# Antibody Fv design against a Snodgrassella winged helix-turn-helix protein

Target sequence: MPGTSYATQRSFILQRLREHPHSTLELRALGICSPAPRINELRNQGYVIETTRRHEYDSAGVVHSIAVYTLLTNTHKQND

Starting Fv: VH: QVQLQQSGAELVKPGASVKLSCKASGYDITWYPMYWVKQRPGQGLEWIGEIDAGKGIRNFNEKFKSKATLTVDKSSSTAYMQLSSLTSEDSAVYYCTRIVGKHYWGQGTLVTVSA VL: DIQMTQSPASLSVSVGETVTITCRASENVGNSLAWYQQKQGKSPQLLVYAASYLADGVPSRFSGSGSGTQYSLKINSLQSEDFGSYYCQHSREPPGTFGGGTKLEIK

The target is a winged helix-turn-helix domain-containing protein from Snodgrassella. The starting Fv sits on strand residues between Glu50 and Glu56, on loop residues His20, Pro21, Val48 and Leu72, and on Glu26 in a helix. All structures and all gains, losses and ties described here are computed estimates, not measurements.

Numbering is sequential along each chain. Binder residues are marked VH or VL, and unmarked residues belong to the target. Each trial modifies the working design, the best one so far.

## Trial 1: VH W31Y, VH G101V, VL R92L

VH Trp31 rests against His20, and the backbone of VH Gly101 hydrogen-bonds to Glu50. VL Arg92 bonds to the backbones of Thr51 and Arg53. This set is predicted to underperform the working design.

VH Tyr31 keeps the His20 contact. VH Val101 meets Pro21 and Thr70 but loses Glu50, while VL Leu92 keeps only the Arg53 bond. The lost hydrogen bonds may outweigh the added packing.

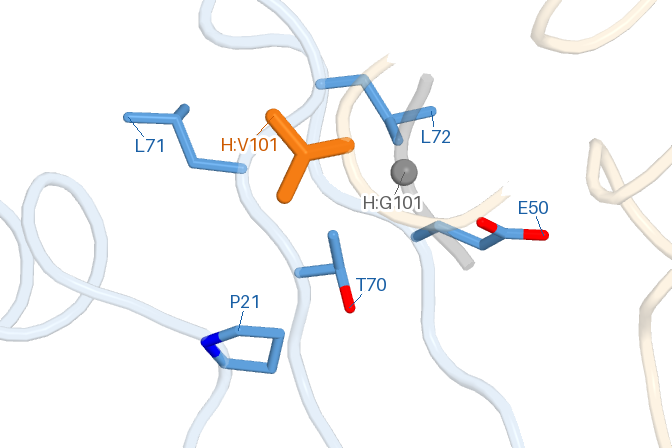
VH G101V near Pro21, Glu50 and Thr70, with the old side chain gray, the new one orange and target residues blue. Only one of the repeated predictions is pictured each time, with dashes for its possible hydrogen bonds; some don't hold up in repeat predictions, and the text doesn't count them.

## Trial 2: VH G101V, VL R92L, VL G96I

VH Gly101 and VL Arg92 begin with the same hydrogen bonds, and VL Gly96 has no lasting target contact. With these mutations, binding is likely to be poorer.

The Glu50 and Thr51 bonds disappear again. VH Val101 lies against Pro21, and VL Ile96 finds no steady partner. Suspicion falls on the two mutations shared with trial 1, without separating them.

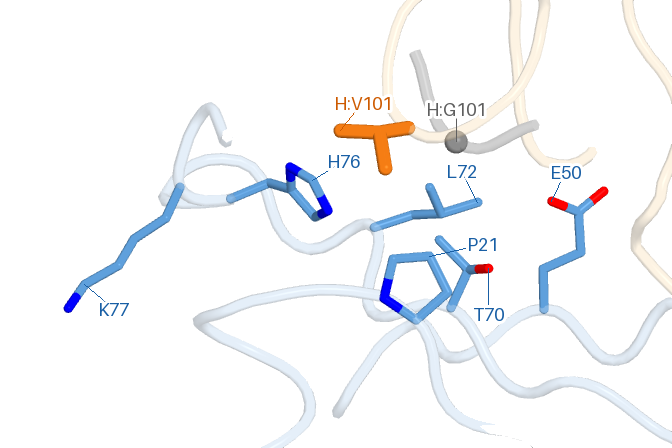
VH G101V near Pro21, Glu50, Thr70 and Leu72.

## Trial 3: VH Y32F, VH I57L, VL A55D

VH Tyr32 contacts Pro21, VH Ile57 lies against Arg54 and Glu56, and VL Ala55 is off the interface. If these go ahead, the working design is expected to remain the better binder.

Both VH replacements keep their partners, VL Asp55 gains none, and VH Val100 picks up Thr70. These contacts do not explain the decline.

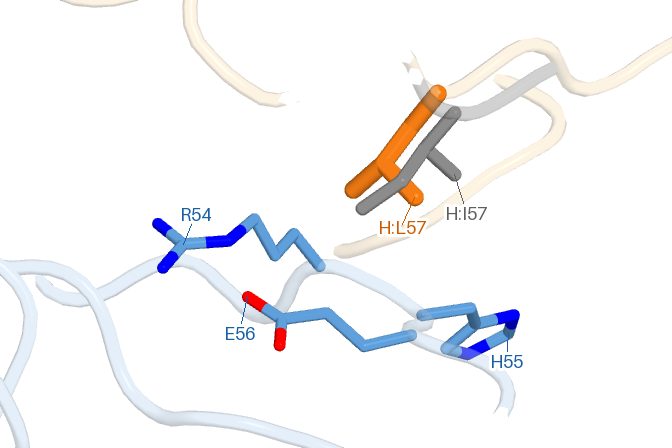
VH I57L beside Arg54, His55 and Glu56.

## Trial 4: VL E93F

VL Glu93, in CDR-L3, only grazes Arg53, His55 and Ser65. With phenylalanine installed, the Fv is modelled as an inferior binder.

The ring packs against Arg53 and His55. In this pose, that may not repay the removal of a negative charge near Arg53.

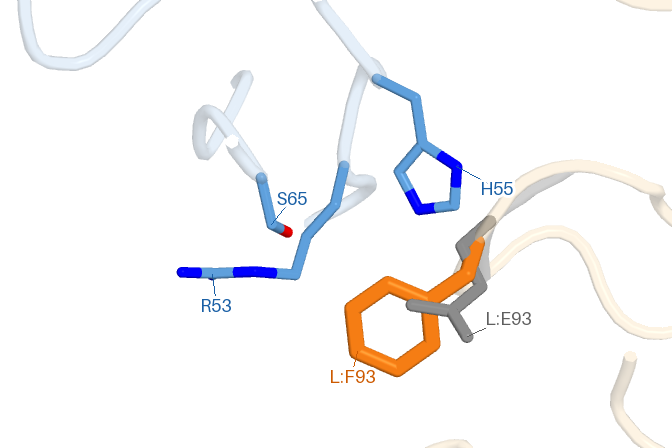
VL E93F beside Arg53, His55 and Ser65.

## Trial 5: VH P33T, VH D52Y, VL Y53R

VH Pro33 has no stable contact, VH Asp52 brushes Arg54, and VL Tyr53 packs against Val48. This variant is predicted to bind more tightly, and it becomes the working design.

VH Tyr52, in CDR-H2, hydrogen-bonds to Glu26 and lies against Arg54, while VH Thr33 and VL Arg53 make only light contacts. VH Lys55 moves its salt bridge from Glu26 to Glu56, leaving the like-charged Arg54. VH Asn59 gains a bond to the His55 backbone, and VH Val100 meets Thr70. The CDR-H2 rearrangement plausibly drives the gain, though no mutation is isolated.

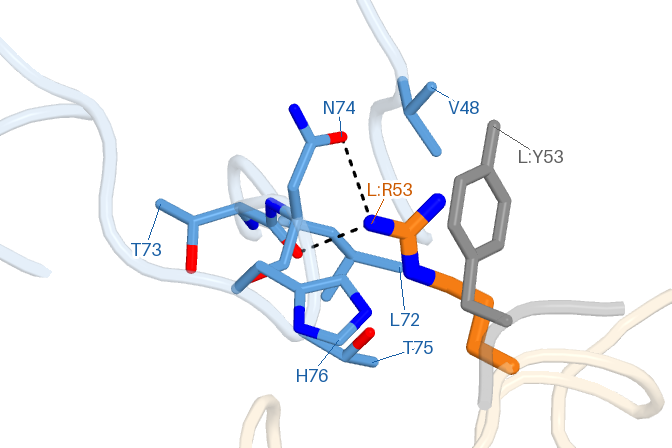
VL Y53R near Val48, Leu72 and Thr73.

## Trial 6: VH Y52A, VH G101N, VL L54K

VH Tyr52 engages Glu26 and Arg54, VH Gly101 now skims Glu50, Thr70 and Leu72, and VL Leu54 has no target partner. The mutations make predicted binding much weaker.

VH Ala52 hardly reaches Arg54, and the VH Lys55 bridge to Glu56 breaks. VH Asn101 contacts Thr70, VL Lys54 contacts nothing steadily, and VL Arg92 sits near the like charge of Arg53. Losing the tyrosine probably contributes, but the other mutations may too.

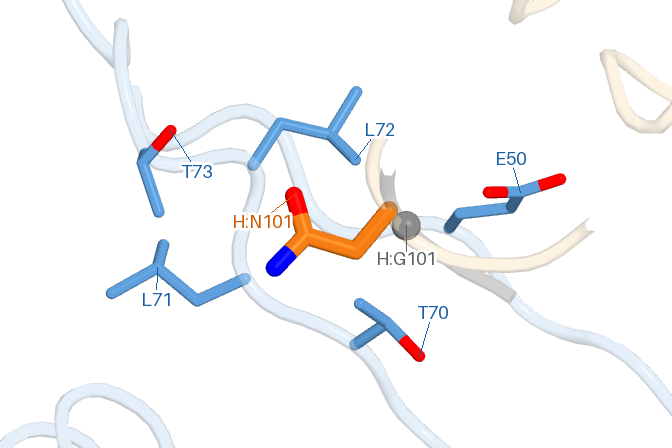
VH G101N near Glu50, Thr70 and Leu72.

## Trial 7: VH W31Y, VH Y52D, VL E93S

VH Trp31 touches His20, VH Tyr52 spans Glu26 and Arg54, and VL Glu93 now rests on Arg53. The set is computed to fall far short of the working design.

VH Tyr31 retains His20, and VL Ser93 only brushes Arg53. VH Asp52 forms a salt bridge with Arg54, but VH Lys55 swings from Glu56 back to Glu26. Both it and VL Arg92 end up near target arginines. With trial 6, this suggests that tyrosine supports a better charge arrangement than either smaller residue.

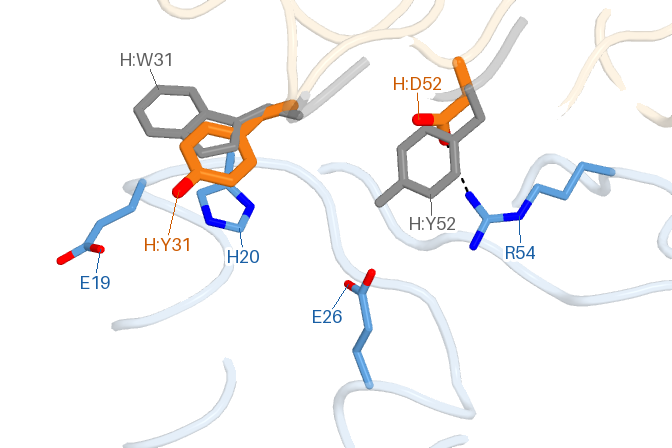
VH W31Y and VH Y52D with Glu19, His20, Glu26 and Arg54.

## Trial 8: VL E93S

VL Glu93 lies against Arg53. If serine alone is introduced, binding is likely to be comparable, so the working design stands.

VL Ser93 keeps that contact. The negative charge therefore seems dispensable here, which weakens the charge explanation for trial 4 and points to the VH mutations in trial 7.

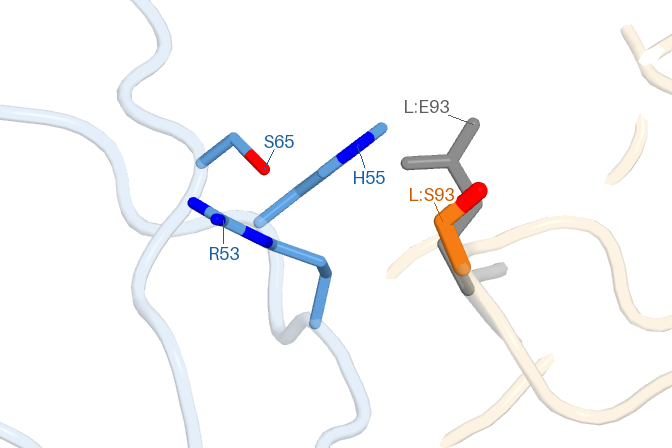
VL E93S beside Arg53, His55 and Ser65.

## Trial 9: VL S32V, VL R92W, VL E93F

VL Ser32 and VL Arg92 bond to the Thr51 backbone. VL Arg92 also pairs with the Arg53 backbone, and VL Glu93 contacts that residue. The resulting Fv is expected to match the working design, and it is not adopted.

The pose shifts. VL Val32 and VL Trp92 pack against Arg53, the VL Trp92 backbone bonds to His55 and Ser65, and VL Phe93 reaches Val63, His64 and Ser65. VH Glu50 engages His55, while VH Tyr52 trades its Glu26 bond for one to Arg54. Gains and losses apparently cancel.

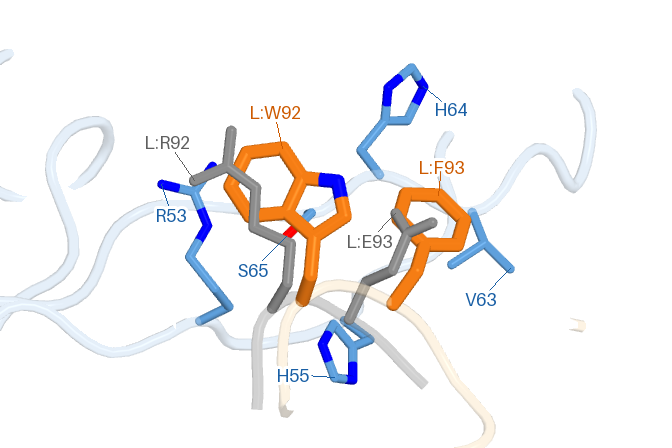
VL E93F and VL R92W near Arg53, His55, Val63, His64 and Ser65, with the old binder laid onto the new pose.

## Trial 10: VL A50Y, VL S91W, VL P94Y

VL Ala50 grazes Leu72, VL Ser91 grazes Glu50 and Thr52, and VL Pro94 sits against His55. With three aromatics installed, the Fv is predicted to be a far inferior binder.

VL Tyr50 contacts Glu50 and the Thr51 backbone, VL Tyr94 packs and hydrogen-bonds at His55, and VL Trp91 has no steady partner. The pose moves, costing VL Arg92 its backbone bond to Arg53 and VL Glu93 its packing there. The added bulk may push CDR-L3 off the strand.

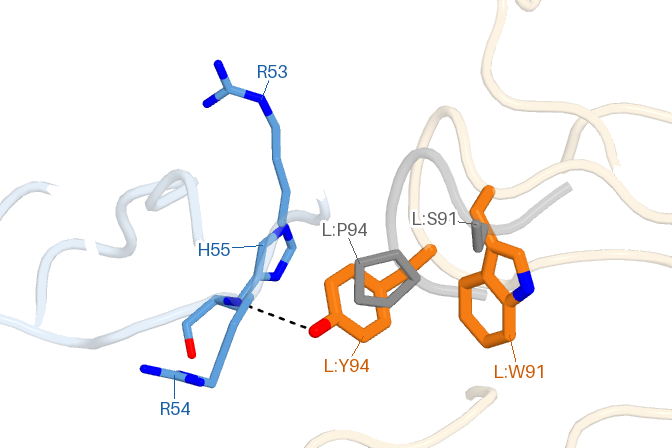
VL P94Y and VL S91W near Arg53, Arg54 and His55, with the old binder overlaid on the new pose.

## Trial 11: VH G101A

VH Gly101, in CDR-H3, lightly touches Glu50, Thr70 and Leu72. The alanine variant is modelled to bind less tightly.

VH Ala101 still skims Thr70 and Leu72 but not Glu50. Since one methyl group is costly, and the valine and asparagine variants also fared worse, the loop probably needs glycine's small size or backbone freedom.

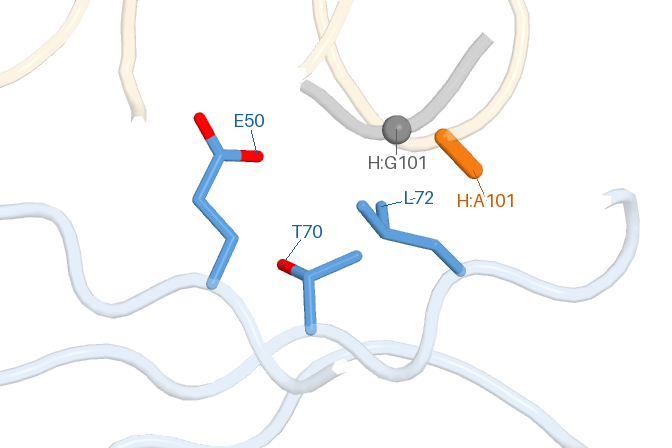
VH G101A near Glu50, Thr70 and Leu72.

## Trial 12: VL S91W

VL Ser91 makes glancing contact with Glu50 and Thr52. Tryptophan makes predicted binding weaker.

The large ring only brushes Glu50, Thr52 and Arg53. VL Glu93 gains bonds to His55 and Ser65, and VH Tyr32 meets His20, so the contacts do not account for the loss. As in trial 10, the ring may simply fit poorly.

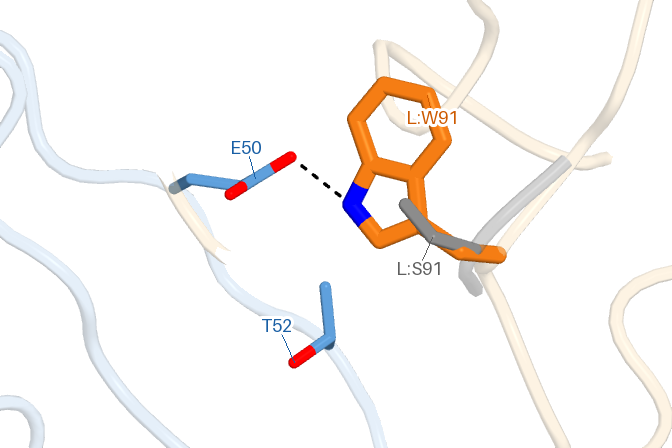
VL S91W near Glu50 and Thr52.

## Trial 13: VH V100G, VL R92L, VL G96I

VH Val100 packs against Thr70, VL Arg92 bonds to the Thr51 and Arg53 backbones, and VL Gly96 has no steady contact. This set is predicted to outperform the working design and is carried forward.

VH Gly100 hardly touches Thr70, VL Leu92 keeps only the Arg53 bond, and VL Ile96 has no lasting partner. VH Asn59 loses its His55 bond. Contacts do not explain the gain, though removing a positive charge near Arg53 or loosening CDR-H3 could help. Both VL mutations appeared in trial 2, so VH G101V or the earlier background may have masked their value.

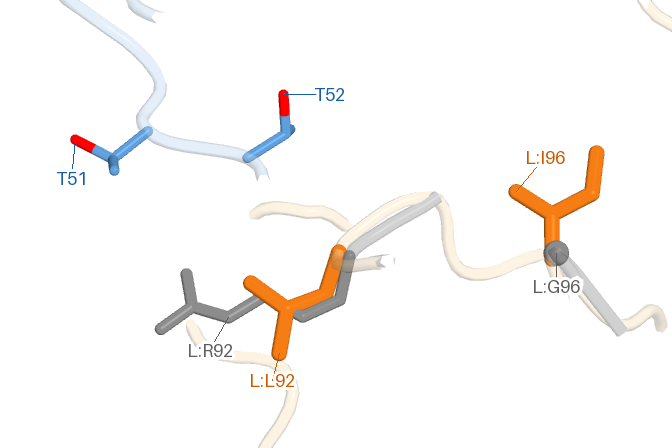
VL R92L and VL G96I near Thr51 and Thr52.

## Trial 14: VH I57L, VL S32G, VL L54F

VH Ile57 contacts Glu56, VL Ser32 now hydrogen-bonds to Glu50, and VL Leu54 is off the interface. If these changes are made, binding is likely to be poorer.

VH Leu57 touches Arg54 and Glu56, while neither VL replacement holds a contact. The lost serine bond is a plausible cost, although VH I57L also featured in the decline of trial 3.

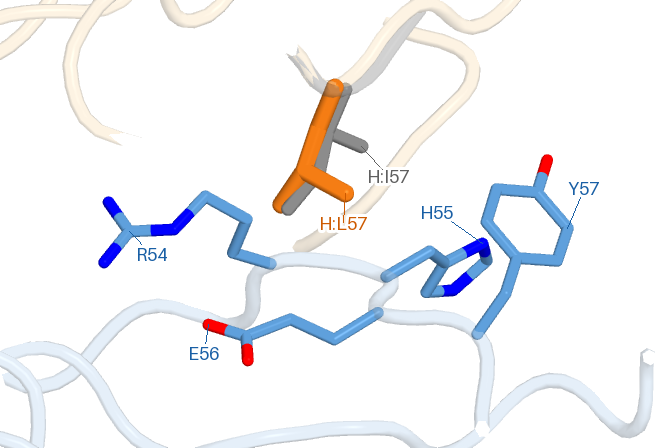
VH I57L beside Arg54, Glu56 and Tyr57.

## Trial 15: VH Y32F, VL S32W, VL L92V

VH Tyr32 covers His20 and Pro21, VL Ser32 bonds to Glu50, and VL Leu92 pairs with the Arg53 backbone. Against this variant, the working design is expected to stay the better binder.

The Fv repositions. VH Phe32 meets Pro21 and Thr70, VL Trp32 lies along Thr51 to Arg53, and the VL Val92 backbone bonds to Arg53 and Ser65. VH gains contacts with Glu50, Thr52 and His55, but these seemingly cannot offset losses at Glu26, Val48 and Arg53 and of the serine bond.

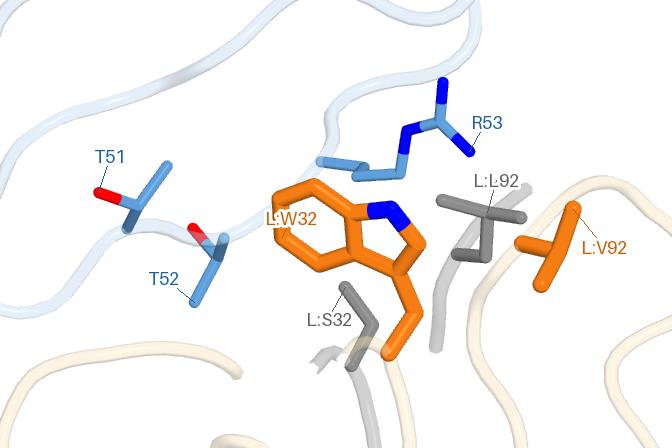
VL S32W and VL L92V near Thr51, Thr52 and Arg53, with the old binder superposed on the new pose.

## Trial 16: VL E93F

VL Glu93 rests against Arg53. With phenylalanine installed, the Fv is predicted to be a superior binder, and it becomes the working design.

The pose shifts, placing VL Phe93 on Val63, His64 and Ser65, as in trial 9. VH Glu50 and VH Asn59 bond to His55, while the VH Tyr52 bond to Glu26, the VL Ser32 bond to Glu50 and the VL Arg53 contact with Val48 are lost. The same mutation was unfavorable in trial 4, so the ring's value probably depends on a background that lets it reach this patch.

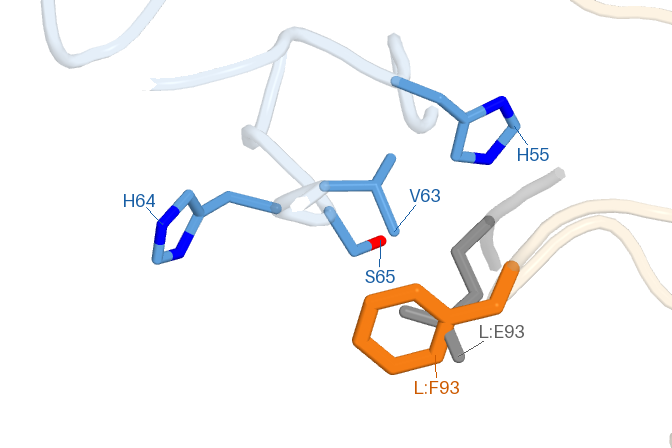
VL E93F near His55, Val63, His64 and Ser65, with the old binder laid onto the new pose.

## The resulting design

The best design overall comes from trial 16 and carries VH P33T, D52Y and V100G with VL Y53R, R92L, E93F and G96I. Its interface is modelled with confidence, and its predicted binding is far better than that of the starting Fv.

Final Fv: VH: QVQLQQSGAELVKPGASVKLSCKASGYDITWYTMYWVKQRPGQGLEWIGEIYAGKGIRNFNEKFKSKATLTVDKSSSTAYMQLSSLTSEDSAVYYCTRIGGKHYWGQGTLVTVSA VL: DIQMTQSPASLSVSVGETVTITCRASENVGNSLAWYQQKQGKSPQLLVYAASRLADGVPSRFSGSGSGTQYSLKINSLQSEDFGSYYCQHSLFPPITFGGGTKLEIK

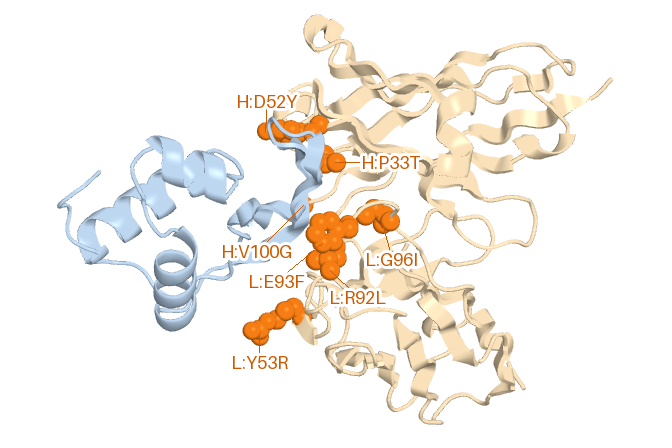
The whole final complex, with the target pale blue, the binder pale orange and side chains that differ from the start as orange spheres.

## What the target wants from a binder

The predictions favor an interface centered on His55. VH Glu50, VH Asn59 and the backbones of VL Ser91 and VL Leu92 hydrogen-bond to it, while VL Pro94 and VL Ile96 supply nonpolar packing. An aromatic at VL 93 is favored when it can reach Val63, His64 and Ser65.

In CDR-H2, the models prefer VH Tyr52 against Arg54 and the positive VH Lys55 paired with Glu56. Target Glu50 takes hydrogen bonds from VH His103 and the backbone of VH Gly101. Aromatics at VH 31, VH 32 and VL 49 cover His20, Pro21 and Leu72, respectively.

The predictions argue against replacing glycine at VH 101, shrinking VH Tyr52 or putting tryptophan at VL 91, and more tentatively against positive charges beside Arg53 and Arg54. Extra contacts alone do not assure a predicted gain, and a mutation is worth retesting once its surroundings change.